# Designing a minibinder for inorganic triphosphatase

The target is the CYTH domain of Escherichia coli inorganic triphosphatase.

Target sequence: AQEIELKFIVNHSAVEALRDHLNTLGGEHHDPVQLLNIYYETPDNWLRGHDMGLRIRGENGRYEMTMKVAGRVTGGLHQRPEYNVALSEPTLDLAQLPTEVWPNGELPADLASRVQPLFSTDFYREKWLVAVDGSQIEIALDQGEVKAGEFAEPICELELELLSGDTRAVLKLANQLVSQTGLRQGSLSKAARGYHLAQGN

Starting binder: MKIRIEIGEDNVTIKIKDYGLEVTFPYEEFARAISNGSYLKVIVRRILEKGRDEYGLSDEELDEISFNLRNVLRAFSQ

Modelled complex:
């Protein structure tokens, strides 16, 4: 089965019209939930140098550490694994990651003392679950900001994910939203924007 | 197959998540591709070339990507 996700940057001025339209679709609505993410790096970019990403995500007092590692090619299949670890506090615990995440099969001795917060994303996610022509689509509106030191950029994004049914329904909804609400689009993930902002841009 | 399209102000990134394959195009090229079948083929070819050259994907894997990607892009443009 084919799975499709679409992401749009939403002009702040279009948010109210967008929300009004989404509320007319007759689907299940979930009030906004705050999501806080802290991304880590070393001063010498050791993680990025190995195509790795490290973060802690906070939601309602629950924390999760995620390590995203470099992709692998196995018989022509390129995979990019993520490793998630539940945390009781918003503090890194690299020893809980499986050893296979590390380039040489073991946690580097000084890494824990070298990693430090690089940037954060702090946004509210509002959701709708709607039916379009018999397909189920999850819609998420994210509003907040990306911060790196003294620099900040707004987050205002809409994501559409087909949960079940036909890809054409997601595209039909997207076209409808573009034409009726004046959606604007962005090219970078929240994480990529954070890395870019941390470089002083 | 898991396809993600991130549509930006200046760029569009198409991701074939099953393979970690992603390619970024100027927005104008994407917009032209969804309105013109000839340019749609150009966009698809560039994605397949990257899949072959940088990801070592087989002809069968590339055919699968081509089929699914063309279906998604054509549906988006109509």

All structures and binding changes here are computational predictions, not experimental observations.

## The paired strand and its surroundings

What happens when the binder takes the swaps R4N, E9T and A75L?

Predicted affinity is lower, so the starting binder remains the working design. Its first strand pairs with a target strand, where binder R4 forms salt bridges with target E5 and E159. Neutral asparagine cannot replace those bridges, a plausible cost, but the mutant has no reliable bound structure to check.

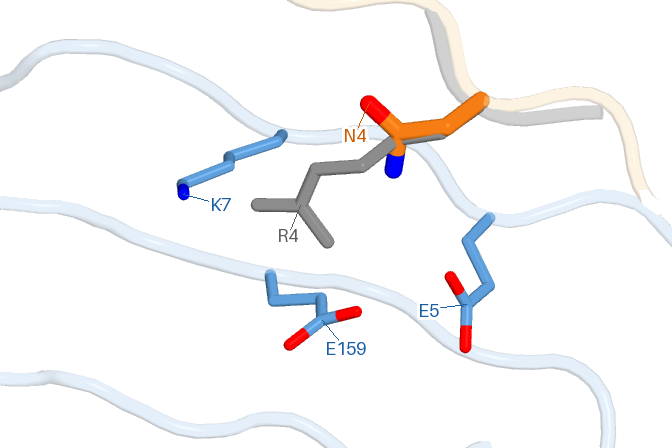
R4N near target E5, K7 and E159, with the old binder overlaid on the new pose, the old side chain gray, the new orange and target residues blue. These views use one predicted model apiece and draw its polar contacts as dashes; the text goes by what most predictions agree on, which may be fewer bonds.

How do N11D, R32E and Y55H fare?

Predicted affinity is about the same, and the swaps are dropped. On the binder's second strand, D11 gains a hydrogen bond to target S187. In its helices, position 55 trades packing against target H78 for a backbone hydrogen bond, and position 32 still lacks a steady partner. Extra hydrogen bonds need not bring a net gain.

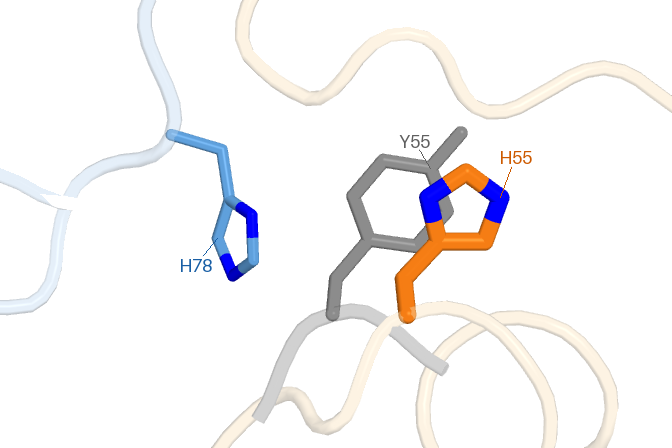
Y55H beside target H78.

What comes of M1R, Y19F and V72Y?

This set is predicted to impair binding and is discarded. Beforehand, binder M1 pairs its backbone with target A1 and E3, loop residue Y19 grazes the target, and V72 rests against target I4. Tyrosine may be too bulky for valine's place, though the mutant's position is too uncertain to tell.

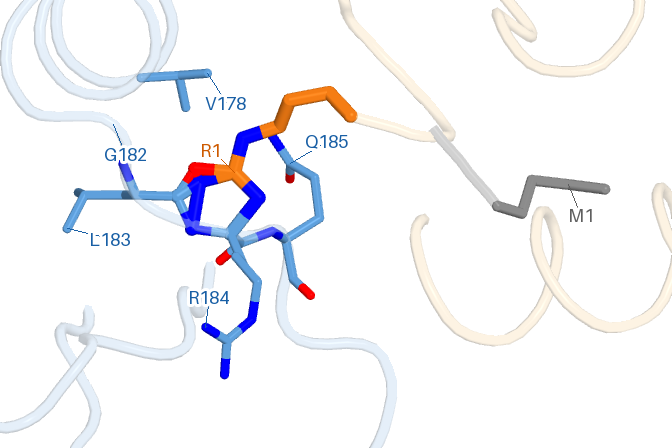
M1R with target V178, G182, L183, R184 and Q185, the old binder overlaid on the new pose.

And K2H, E61Q and A75F?

Predicted affinity decreases, so the working design stands. Binder K2 originally lies against target E3, while in the third helix E61 meets target G76 and A75 skims target R168 and L171. Losing a positive charge beside an acid could hurt, as could crowding by phenylalanine, but no dependable complex emerges.

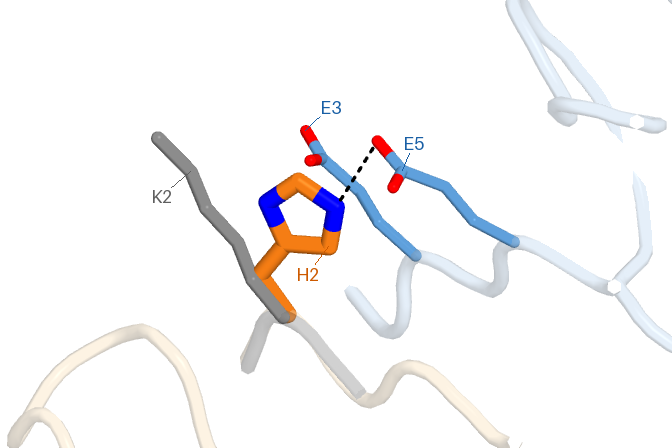
K2H near target E3 and E5.

What do I7L and E9R do where the first strand becomes a loop?

They lower predicted affinity and are not kept. Binder I7 normally shares a backbone hydrogen bond with target K7 and nestles against target F8. Leucine branches differently and favors strands less, which might disturb that fit. The mutant cannot be placed reliably, however, and the charge reversal at position 9 could also matter.

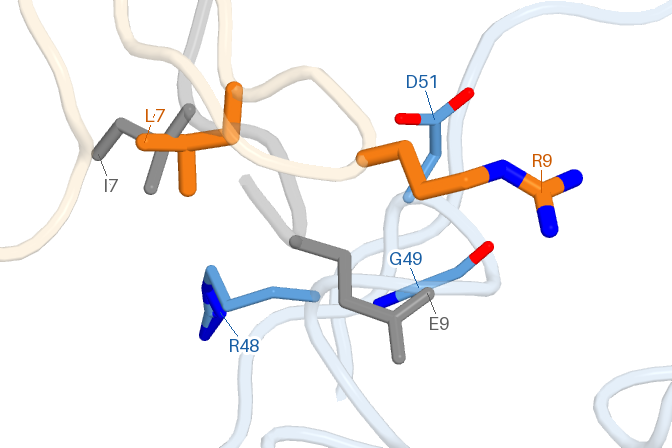
I7L and E9R with target R48, G49 and D51, the old binder overlaid on the new pose.

How does the binder respond to R4K, E9F and D18P?

Predicted affinity increases, and this mutant becomes the working design. Binder K4 preserves the salt bridges to target E5 and E159. Where E9 only brushed the target, F9 lies against target I9 and N11, while loop position 18 stays peripheral. The binder shifts, its E6 pairing with target K7 and its Q78 reaching target R168. Surface buried by the new ring may help, though no swap is tested alone.

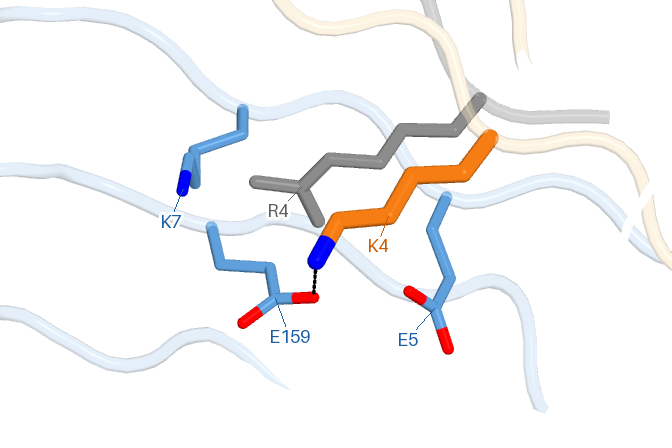
R4K among target E5, K7 and E159.

## The flanking loops and helices

What follows from Y19H, Y55N and Q78L?

Predicted affinity barely moves, and none is retained. Binder H19 gains a backbone hydrogen bond to target H78, while position 55 exchanges such a bond for packing. At the binder's tip, L78 loses glutamine's contact with target R168. These gains and losses may cancel.

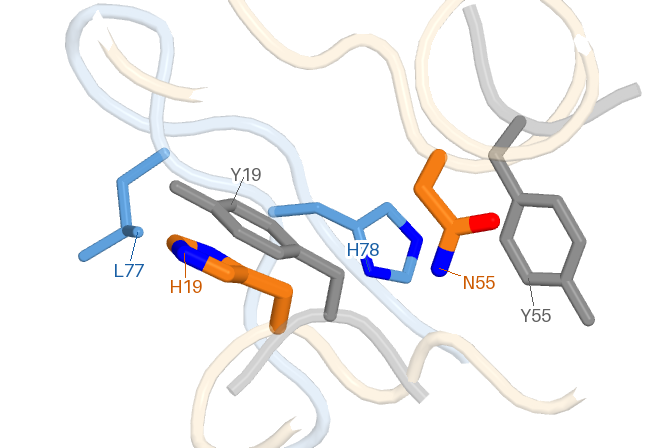
Y19H and Y55N near target L77 and H78.

Do G20E, E61Q and N71E make a difference?

Predicted affinity is essentially unchanged, so the working design stays. Binder E20, on the third strand, finds no steady partner, Q61 loses faint contact with the target's G76–H78 loop, and position 71 still only grazes target Q2. Charge may matter little at such loosely engaged sites.

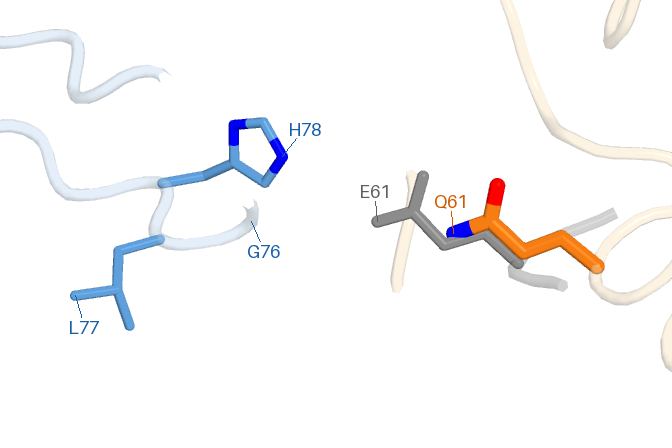
E61Q with target G76, L77 and H78.

What if E61Q comes with V72I and A75L, all in the third helix?

Predicted affinity holds level, and the mutant is set aside. Binder Q61 hydrogen-bonds to the backbone of target G76, I72 keeps valine's partners, and L75 reaches target R168 and L171, whereas alanine met target T167. As the binder shifts, its F76 leaves target L6 and its Q78 leaves target R168, possibly offsetting the gains.

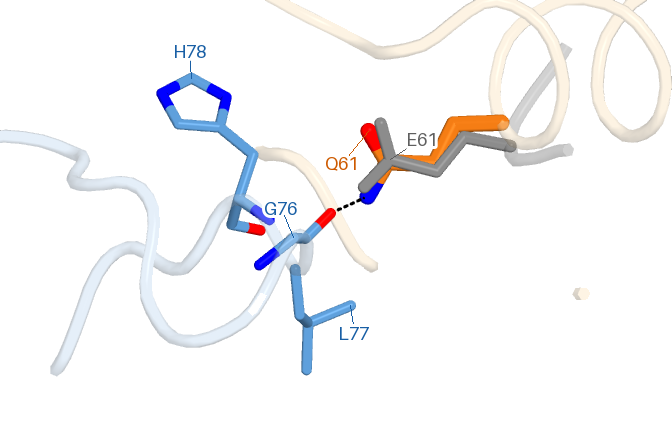
E61Q beside target G76, L77 and H78.

How about G20E with Y55H?

Predicted affinity is similar, and neither swap is adopted. Binder E20 and H55 both gain packing against target H78, but binder M1 loses its backbone bond to target E3 and the third helix loses contact with target I4 and L6. Closer contact with the target's loop may come at the expense of its strand.

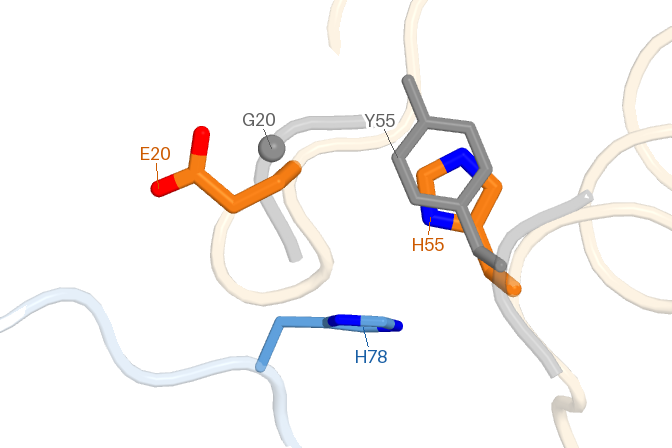
Y55H and G20E around target H78.

What is the effect of F9E and N71D?

The pair is predicted to impair binding and is rejected. Binder position 9 gives up packing against target I9 and N11 for a backbone hydrogen bond to target R184, while D71 gains a hydrogen bond to target Q2. These polar contacts seem a poor substitute for the ring, although N71D could share responsibility.

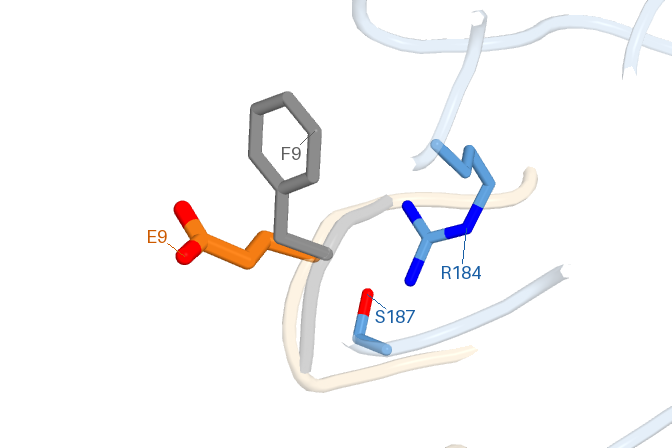
F9E near target R184 and S187, the old binder overlaid on the new pose.

## The third helix and the turn after the first strand

Where do G20E and F76M lead?

Predicted affinity stays about level, leaving the working design in place. Binder E20 brushes target R80, where glycine had no steady contact. In the third helix, M76 keeps phenylalanine's contact with target L171 but not with target L6, suggesting that a flexible hydrophobic chain is adequate here.

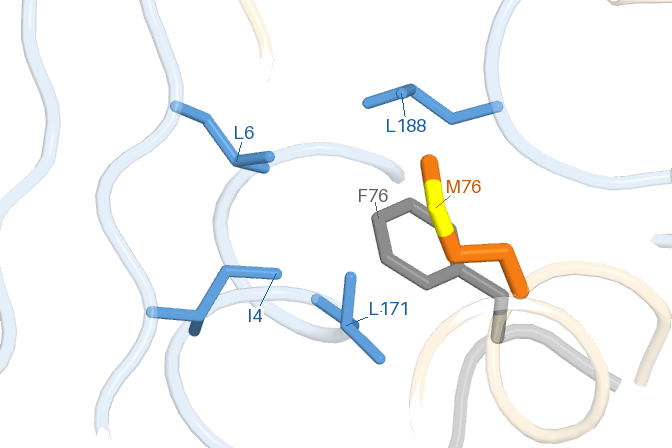
F76M among target I4, L6, L171 and L188.

What if S35R joins G20E and F76M?

Predicted affinity is higher, and all three enter the working design. Binder E20 again grazes target R80, and M76 rests on target L171. Only S35R separates this mutant from the previous one, which points to arginine in this combination. Yet position 35, in the first helix, has no steady target partner before or after, so the contacts do not explain the gain.

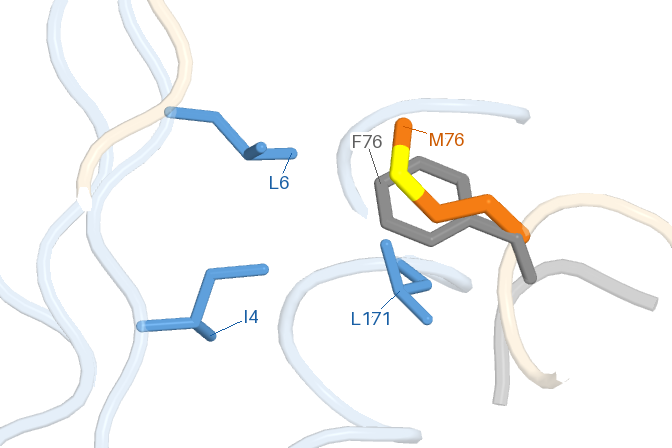
F76M with target I4, L6 and L171.

How do M1T, G8W and E61S turn out?

Predicted affinity is far lower, and the mutant is discarded. Binder M1 had paired with target E3, and E61 had only skimmed target G76. Binder G8, just past the first strand, had made a backbone hydrogen bond to target R184. Tryptophan may lack the room or backbone freedom that glycine enjoys there, but without a trustworthy complex this remains a guess.

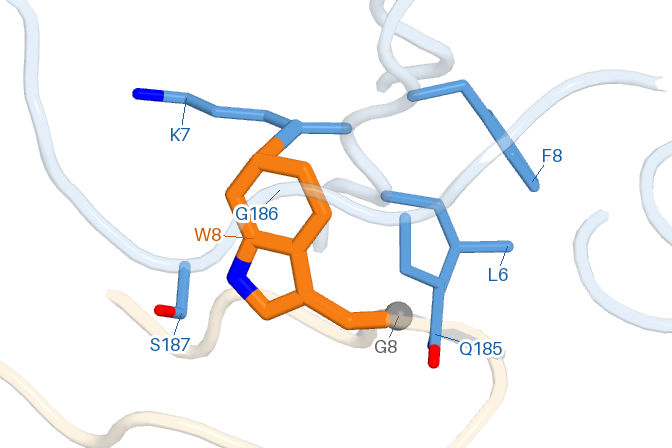
G8W near target L6, K7, F8, Q185, G186 and S187, the old binder overlaid on the new pose.

What do I34V and A75L bring?

They are predicted to improve binding and are carried forward. Binder position 34, in the first helix, has no steady target contact either way. Where A75 hardly reached target L171, L75 lies against target T167 and R168, plausibly filling space between the helices. Still, I34V may contribute, and earlier mutants containing A75L show no gain.

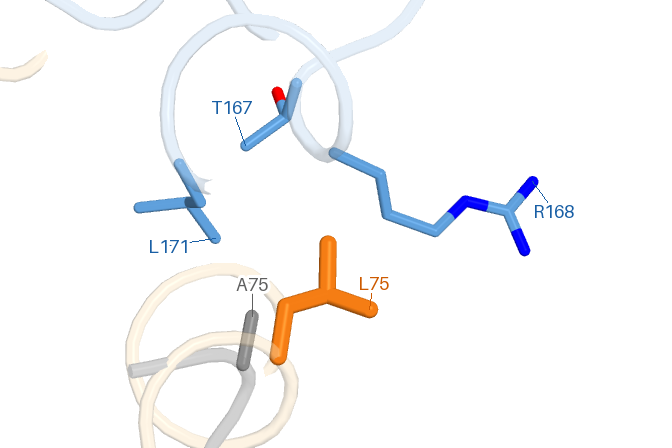
A75L beside target T167, R168 and L171.

## The whole interface

The best design overall is: MKIKIEIGFDNVTIKIKPYELEVTFPYEEFARAVRNGSYLKVIVRRILEKGRDEYGLSDEELDEISFNLRNVLRLMSQ

It carries R4K, E9F, D18P, G20E, I34V, S35R, A75L and F76M. Its predicted affinity is far higher than the starting binder's, with moderate confidence in the modelled interface.

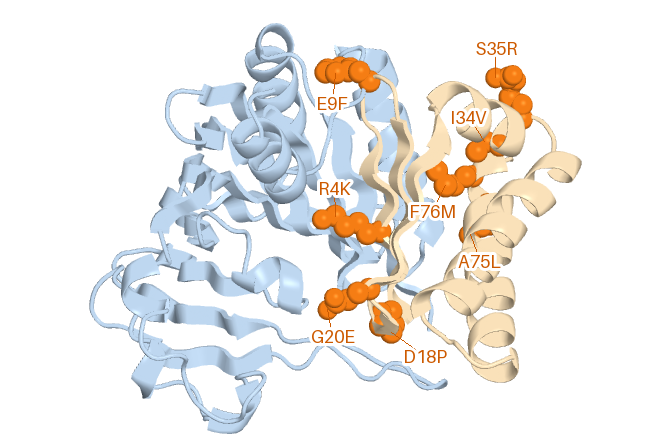
The final complex, with the target pale blue, the binder pale orange and side chains that differ from the start as orange spheres.

What does this target want from a binder?

The predictions favor a strand whose positions 1, 3, 5 and 7 pair with the target backbone from E3 to I9. Positive side chains at binder positions 2 and 4 complement target E5, E159 and E161, and binder I7 sits against target F8. In the following loop, they favor glycine at 8 and an aromatic ring at 9, facing target I9 and N11. On the third helix, leucine at 75 and a hydrophobic residue at 76 suit target T167, R168 and L171. Arginine at binder position 35 is favored alongside E20 and M76, for unclear reasons.

The predictions caution against removing the strand's positive charges, putting bulky aromatics at binder positions 8 or 72, or returning position 9 to an acid, though each warning rests on combined swaps. Mutants that add contacts around the target's G76–H78 loop show little predicted benefit.